The surface this binder covers is made of helices, strands and loops, and it mixes many positively charged side chains with a patch of aromatic and aliphatic ones. It belongs to the ribonuclease P protein component of Candidatus Kinetoplastibacterium. The binder is a helical miniprotein of 70 residues.

Target sequence: MRVENKRAKFPTEARLHSHSEFQAVLNGKILSRGIFFSVKAADPVCAIKKSQSNSRLGLVFSKKFAHKAVVRNLIKRIIRESFRKNRHIMPINDYVVRLHSKITITSLIEIKKIAAIEINNHFYKISRCKTY

Starting binder sequence: GDEEELRRAERERRRLAREIRRRHRHDPNVAALRRLAEEFEPEIQVMFYQGVLEAGKSVAEAVAMARELL

Modelled complex:
């Protein structure tokens, strides 16, 4: 029996694709910013529920921040897995996660650990949609 | 999985980049778009090119978005 990959697929309908979809998010505000990632949303968080049925995710990685494709693909998988697990408790919106700082860590195991911790914190913070 | 998705996006990127060069050969912003788009993964490059080819965006508008995203 082969070793199975148990990771759930990230469906096409959960992804941003078009220029206009990305532009709408870019016009929005940064909801959360950490050491490596920032998260923006198209519409104000905690706003009135939209007619949109599901949240969607776009990922923007400039190669200058992570030169190796294996690193970028690892981080993308981690972010998509975290979003899949958290999307049902986050406000319905279009989100973009942007890599904004250079990944200087060379260990894939360490990168996976640190990326997962940071992005889970971002999505948890967003799921707690609250005012001060 | 990820390797197959990357390969498909790269093929689409190459196809669309060729079409941009063909349809917009006269536009001085095409070289700028190519240079800026190369800083992104193929999926994002495809989004830029489809904006121009299919969604009525100018090449200059695609350049502006690429600069914003860097």
């Amino acid at each position: 029996m082969r070793v199975e990959n148990k990771r759930a697929k990230f469906p096409t309908e959960a992804r941003l694709h078009s220029h206009s979809e990305f532009q709408a998010v870019l016009n929005g505000k940064i909801l959360s910013r950490g050491i490596f990632f920032s998260v923006k949303a198209a519409d104000p968080v905690c706003a009135i529920k939209k007619s949109q049925s599901n949240s969607r995710l776009g990922l923007v990685f400039s190669k200058k921040f992570a030169h190796k494709a294996v690193v970028r693909n690892l981080i993308k998988r981690i972010i998509r897995e975290s979003f899949r697990k958290n999307r049902h408790i986050m406000p319905i919106n279009d989100y973009v996660v942007r890599l904004h700082s250079k990944i200087t860590i060379t260990s894939l195991i360490e990168i996976k650990k640190i990326a997962a911790i940071e992005i889970n914190n971002h999505f948890y913070k967003i799921s707690r949609c609250k005012t001060y | 999985g990820d390797e197959e998705e990357l390969r498909r996006a790269e093929r689409e990127r190459r196809r669309l980049a060729r079409e941009i060069r063909r349809r917009h050969r006269h536009d001085p912003n095409v070289a700028a778009l190519r240079r800026l788009a190369e800083e992104f993964e193929p999926e994002i490059q495809v989004m830029f090119y489809q904006g121009v080819l299919e969604a009525g965006k100018s090449v200059a508008e695609a350049v502006a978005m690429a600069r914003e995203l860097l």

Nothing here is measured: the structures are predictions, and every binding outcome is computed from them. Each variant is made from the incumbent, the best design so far, and is compared with it. Mutations are always in the binder.

What follows from E41->T/E61->M, in a loop and in helix 4 respectively?

Predicted binding is far weaker, so the starting design stays. Binder E41 lies against target R72 and forms salt bridges with both R72 and K76, whereas binder E61 has no lasting contact. The variant cannot be placed reliably on the target. Losing the carboxylate at 41 is the likelier cause, although the mutations are not separated here.

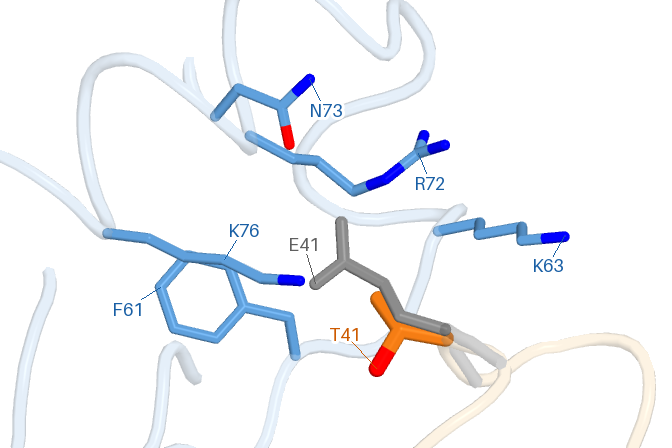
E41->T with target F61, K63, R72, N73 and K76, showing the old side chain in gray, the new one in orange and the target residues in blue. In every panel, a dashed line is a polar contact in that particular model; the text follows the consensus of the predictions, so the two can differ.

How does M65->Q, in helix 4, fare?

Predicted binding is essentially unchanged, and the mutation is not kept. The methionine rests on target H19, F22, Q23 and L26, while glutamine hydrogen-bonds to Q23. Binder I44 also gains contact with target V60, binder E38 gains a backbone hydrogen bond with target K63, and binder E5 trades its salt bridge with target R15 for a hydrogen bond to T12. The gains and losses seem to cancel.

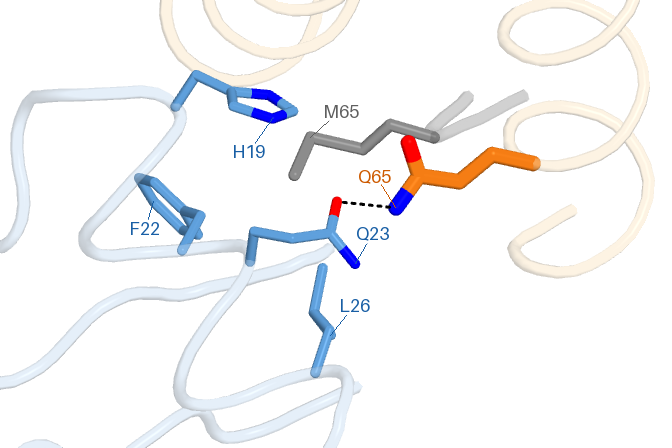
M65->Q with target H19, F22, Q23 and L26.

What do the loop mutations K57->M/L70->Q do?

Computed binding goes down sharply, and both are discarded. In the incumbent, K57 lies against target H19, and the terminal L70 makes a backbone hydrogen bond with target R98. The variant has no dependable bound model. Since glutamine could in principle make the same backbone bond, the old contacts do not explain so large a loss.

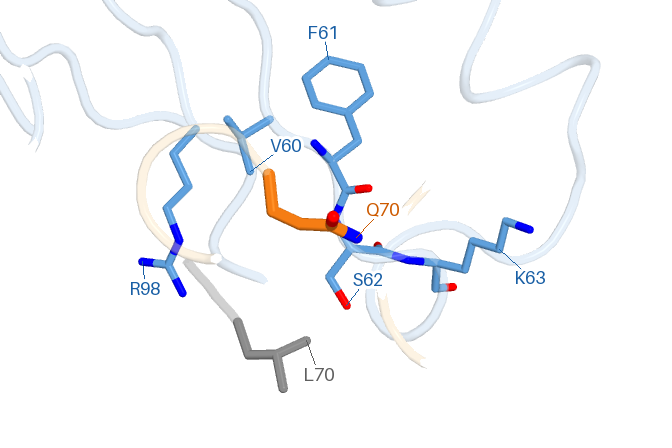
L70->Q, with the variant overlaid on the earlier pose, beside target V60, F61, S62, K63 and R98.

What is the effect of G1->D, at the N-terminus?

Computed binding stays about level, so the incumbent stands. Neither glycine nor aspartate holds a contact with the target. An added negative charge apparently does little without a partner, even against a basic protein.

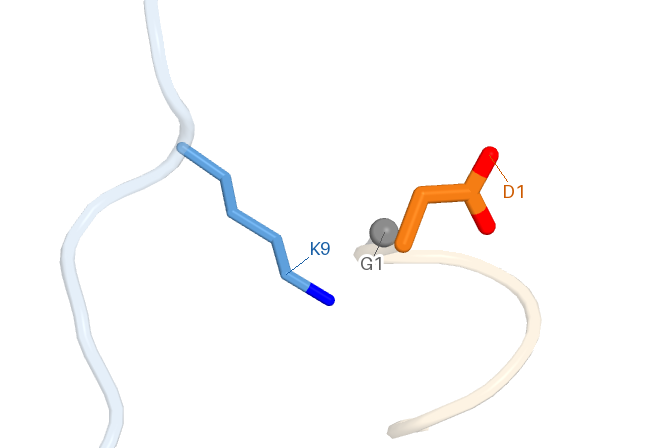
G1->D, with the old binder overlaid on the new pose and target K9 drawn.

How does the design respond to D2->N/E5->Y, both in helix 1?

Predicted binding is reduced, and the pair is dropped. Binder position 2 has no stable contact before or after. At position 5, a salt bridge with target R15 gives way to a tyrosine that leans on the same arginine and hydrogen-bonds to it. This may be a poor substitute for charge pairing, though the removal of either acid could contribute.

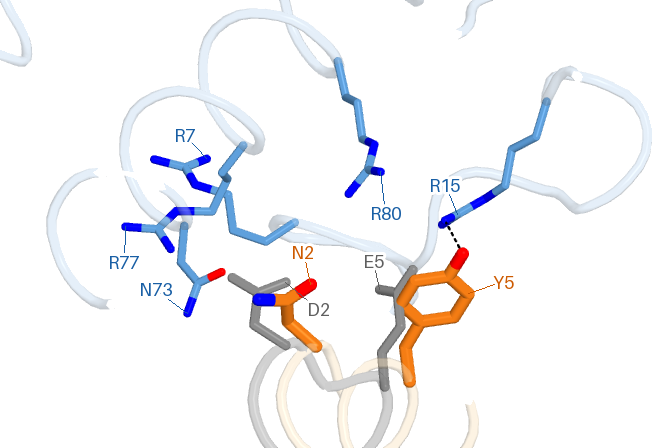
E5->Y and D2->N with target R7, R15, N73, R77 and R80.

What happens with E41->L, in the loop between helices 2 and 3?

Predicted binding is much weaker, and glutamate is retained. Leucine offers nonpolar surface but cannot replace the salt bridges with target R72 and K76, and no convincing complex emerges. This single mutation isolates position 41 and, together with the earlier threonine variant, suggests that its charge anchors the binder.

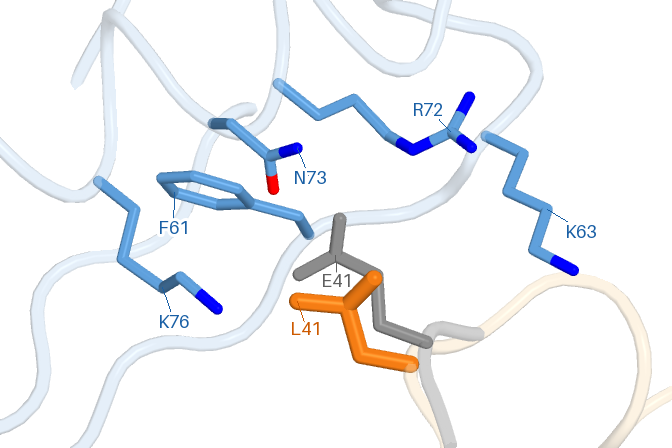
E41->L with target F61, K63, R72, N73 and K76.

Where does D2->Y/M65->H, in helices 1 and 4, leave the design?

Computed binding goes down, and neither mutation is adopted. The tyrosine gains packing and a hydrogen bond with target N73. The histidine, however, only grazes target Q23 and L26, where methionine covers these along with H19 and F22. Target V60 loses binder L69 and gains binder I44, while binder Q50 adds a hydrogen bond to the backbone of target H19. Looser packing by helix 4 may outweigh the additions.

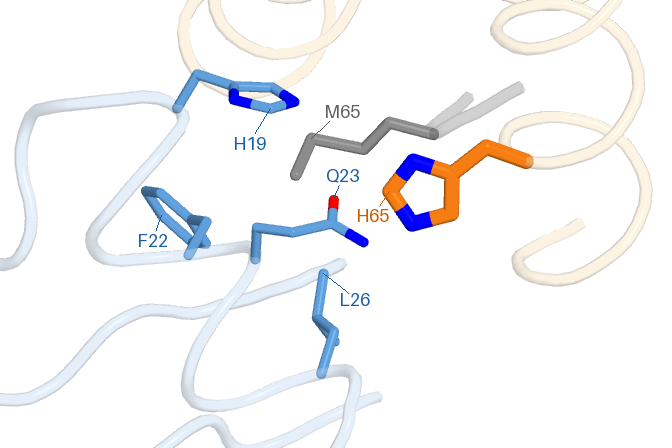
M65->H with target H19, F22, Q23 and L26.

What comes of E39->F/M65->Q, in helices 2 and 4?

Predicted binding is stronger, and this variant becomes the incumbent. Binder position 39 keeps its backbone-to-backbone hydrogen bond with target K63, and the new ring lies against target K64, whose long aliphatic stem can suit an aromatic neighbor. Binder Q65 again hydrogen-bonds to target Q23. Binder M47 and Q50 gain hydrogen bonds with target H19, and binder E5 swaps its salt bridge with target R15 for a hydrogen bond to T12. Because M65->Q alone is neutral, the gain probably comes from F39 or from the two acting together.

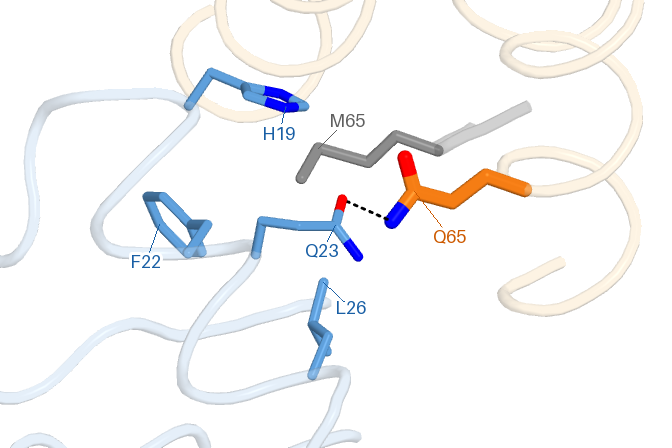
M65->Q with target H19, F22, Q23 and L26.

How does D2->L/I44->F, in helices 1 and 3, compare?

It leaves predicted binding weaker and is set aside. In this incumbent, D2 forms a salt bridge with target R15, while leucine instead touches target N73 and R77. Binder I44 contacts target F22, and phenylalanine extends that to L26 and V60. Binder E5 gives up target T12 for salt bridges with R15 and R80. The broader contacts do not account for the decline, which might reflect the lost acid or crowding by the ring.

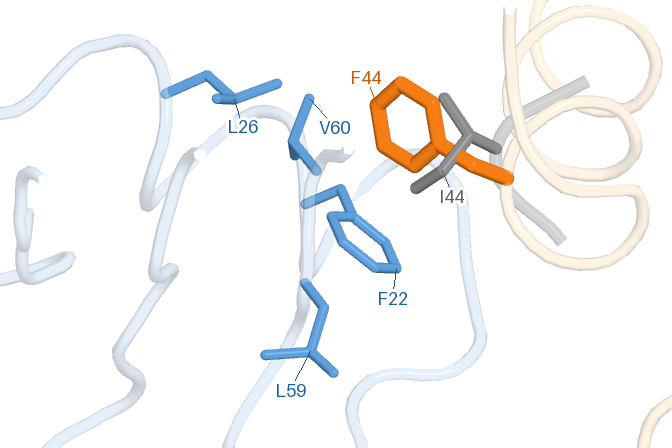
I44->F with target F22, L26, L59 and V60.

What does L69->Y/L70->D do at the C-terminus?

Predicted binding is greatly reduced, so both leucines stay. Binder L69 sits on target L26 and V60, and both leucines make backbone hydrogen bonds with target R98. The variant's placement is too uncertain to read new contacts. Tyrosine may be too bulky or polar for that patch, but the aspartate could also be responsible.

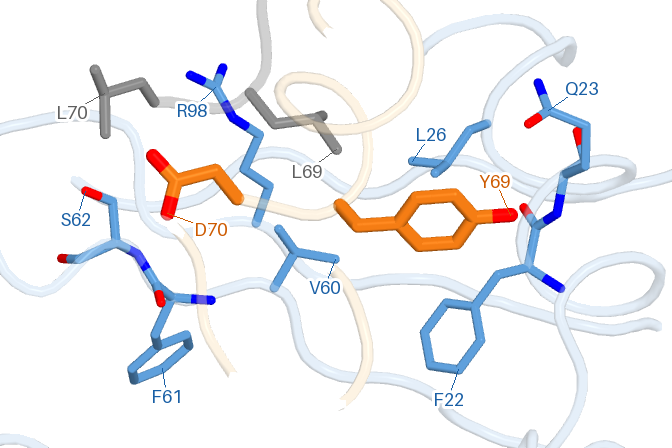
L70->D and L69->Y, with the variant overlaid on the earlier pose, beside target F22, Q23, L26, V60, F61, S62 and R98.

How does G1->D behave in the present incumbent?

There is no appreciable change in predicted binding, and glycine remains. As before, the binder's first residue forms no persistent contact in either form, so it appears to lie outside the working interface.

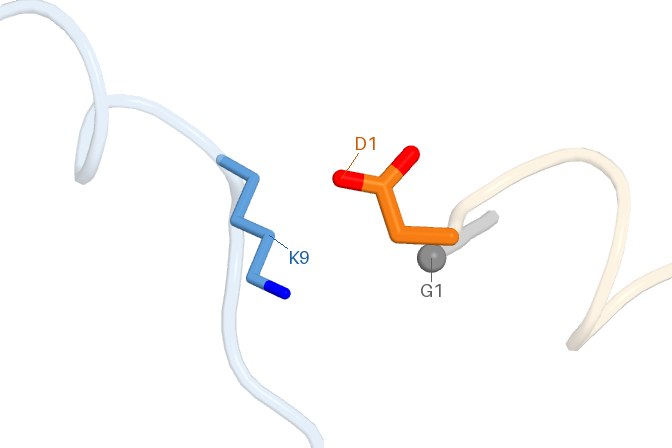
G1->D with target K9.

What results from E5->G, in helix 1?

Computed binding goes down, and the incumbent holds. Binder E5 hydrogen-bonds to target T12 and rests against R15, and glycine keeps neither interaction. Glycine also tends to destabilize helices, so both lost contacts and a looser helix are plausible reasons.

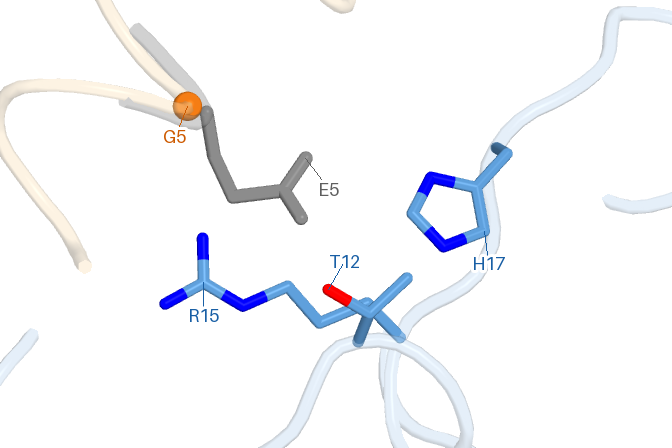
E5->G with target T12, R15 and H17.

What do the loop mutations E41->D/K57->Q bring?

Predicted binding is improved, and both are carried forward. Binder E41 forms salt bridges with target R72 and K76, and the shorter aspartate keeps the one with K76. Binder K57 contacts target H19 and hydrogen-bonds to Q23, whereas glutamine only brushes H19. Binder E5 gains packing on target T12. The thinner contacts at the mutated sites do not explain the gain. Possibly it helps to remove a positive charge facing a basic target while preserving the acid at 41, but neither mutation is tested alone.

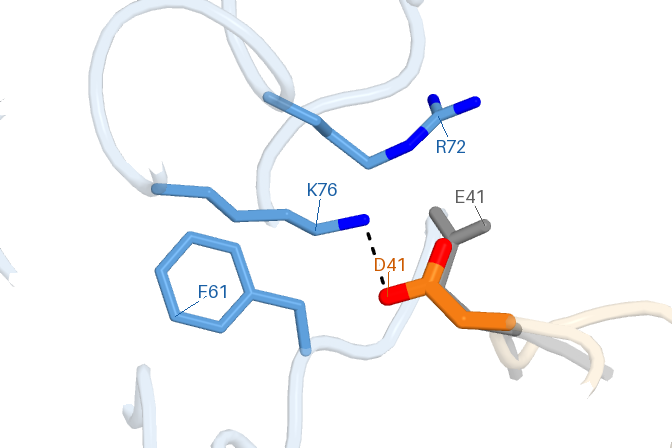
E41->D with target F61, R72 and K76.

How does A55->D/L69->V, in a loop and in helix 4, turn out?

Computed binding goes down steeply, and the variant is rejected. Binder A55 sits against target H19, while binder L69 touches target L26 and makes a backbone hydrogen bond with R98. No trustworthy bound arrangement is found afterward. Aspartate may force a charge into a snug contact, and valine may be too short for leucine's role, so either could be at fault.

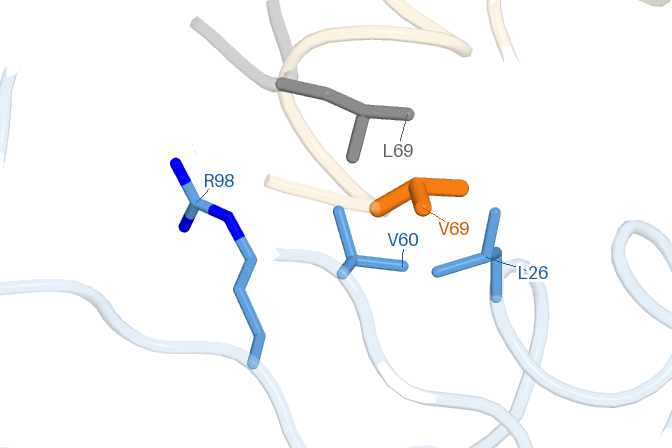
L69->V, with the variant overlaid on the earlier pose, beside target L26, V60 and R98.

What follows from I44->L/E68->Y, in helices 3 and 4?

This pair makes predicted binding far weaker and is not kept. Binder I44 rests on target F22 and V60, and binder E68 lightly touches target R98. Neither replacement holds a contact, and the binder shifts, with its E5 losing packing on target T12 and its F40 leaving target V60. The hydrophobic patch may prefer the shape of isoleucine, though the tyrosine could equally drive the shift.

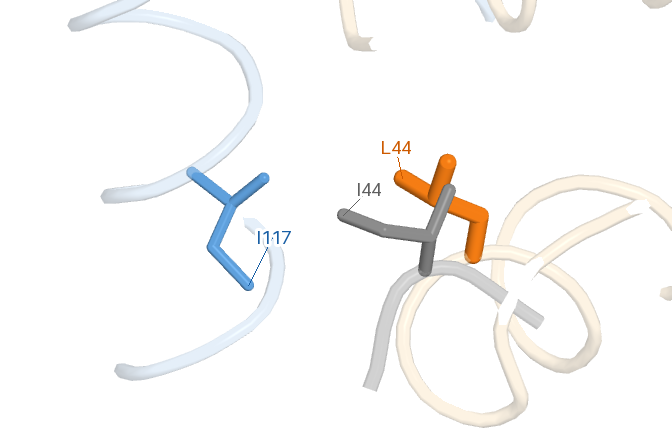
I44->L, with the old binder overlaid on the new pose and target I117 drawn.

What is the effect of E43->D, in helix 3?

Computed binding goes up, making this the new incumbent. Glutamate forms a salt bridge with target R80, whereas aspartate merely skims target K76. The gains appear elsewhere: binder F40 meets target F61, binder D41 adds a salt bridge with target R72, and binder E68 makes a backbone hydrogen bond with target R98, although binder E5 loses packing on target T12. The shorter side chain may let the neighboring loop settle more closely, repaying the lost bridge.

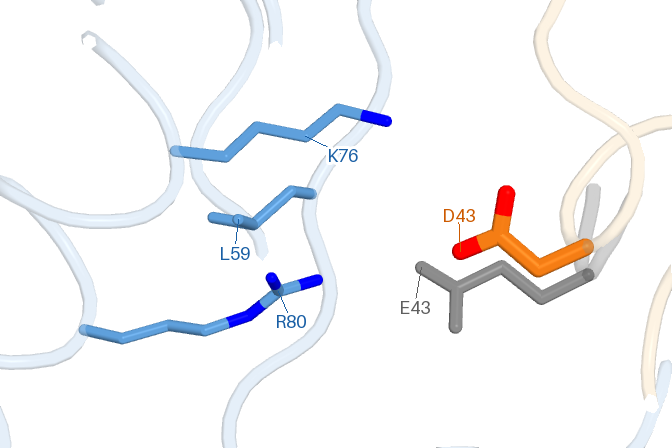
E43->D with target L59, K76 and R80.

What happens with D41->N, in the loop before helix 3?

Predicted binding is drastically reduced, and aspartate stays. Binder D41 pairs with target R72 and K76, while the asparagine variant finds no reliable seat on the target. Asparagine has nearly the same size and shape but no charge, which strongly suggests that charge is what this position supplies.

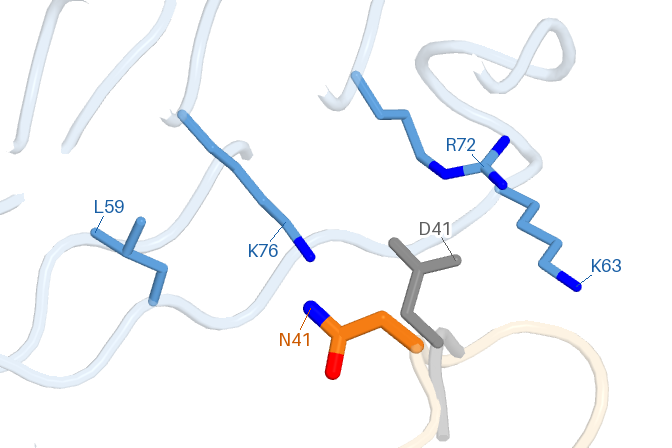
D41->N, with the variant overlaid on the earlier pose, beside target L59, K63, R72 and K76.

How does Q50->K/E68->Q, in helices 3 and 4, fare?

Predicted binding is weaker, so the incumbent is retained. Binder Q50 hydrogen-bonds to the backbone of target H19, but lysine makes only glancing contact with H17 and H19. At binder position 68, the backbone hydrogen bond with target R98 fades to a light touch. Both mutations also make the binder more positive, which may add repulsion to the cost of the lost bonds.

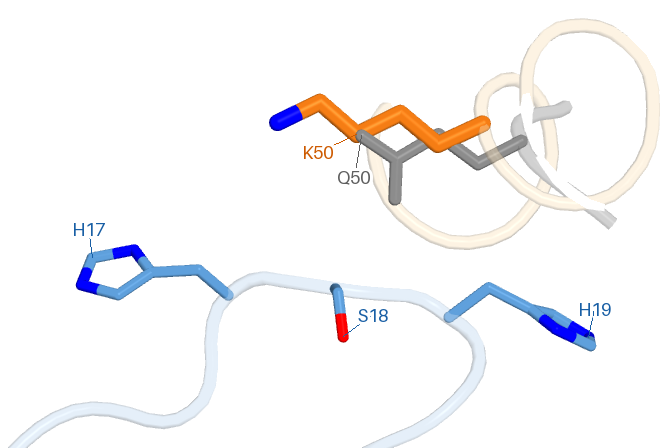
Q50->K with target H17, S18 and H19.

The best design overall carries E39->F/E41->D/E43->D/K57->Q/M65->Q. Its predicted binding is far stronger than that of the starting design, and its interface is modelled with confidence.

Final binder sequence: GDEEELRRAERERRRLAREIRRRHRHDPNVAALRRLAEFFDPDIQVMFYQGVLEAGQSVAEAVAQARELL

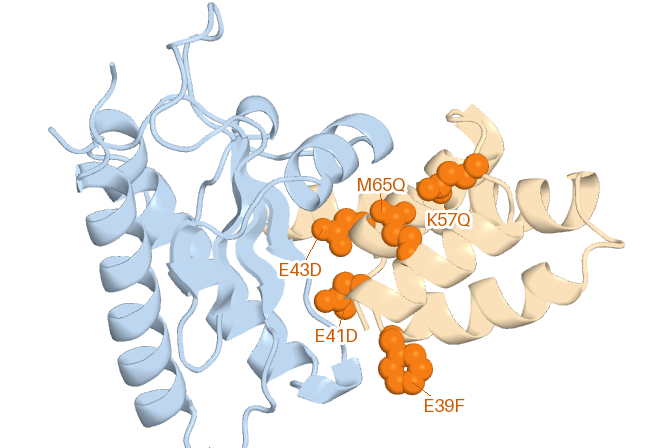
The whole final complex, with the target in pale blue, the binder in pale orange and the side chains that differ from the start as orange spheres.

The predictions most clearly favor an acid at binder position 41, facing target R72 and K76. Glutamate and aspartate both serve, while every variant with a neutral residue there fares far worse. Nearby, they favor phenylalanine at 39 against target K64 and aspartate over glutamate at 43, with binder F40 lying across target V60, F61 and S62.

The modelled hydrophobic contact also rests on binder I44 and M47 against target F22, binder A55 against target H19, and binder L69 against target L26 and V60. Replacements at 44, 55, 69 and 70 occur only in paired mutations, but all of those reduce predicted binding, so the original nonpolar side chains are the safer choice. Around them, the favored design has acids at 2 and 5 near target R15, and glutamines at 50 and 65 that hydrogen-bond to target H19 and Q23 respectively. The predictions argue against neutralizing paired acids, adding positive charge, or assuming that a larger side chain with more contacts will be better.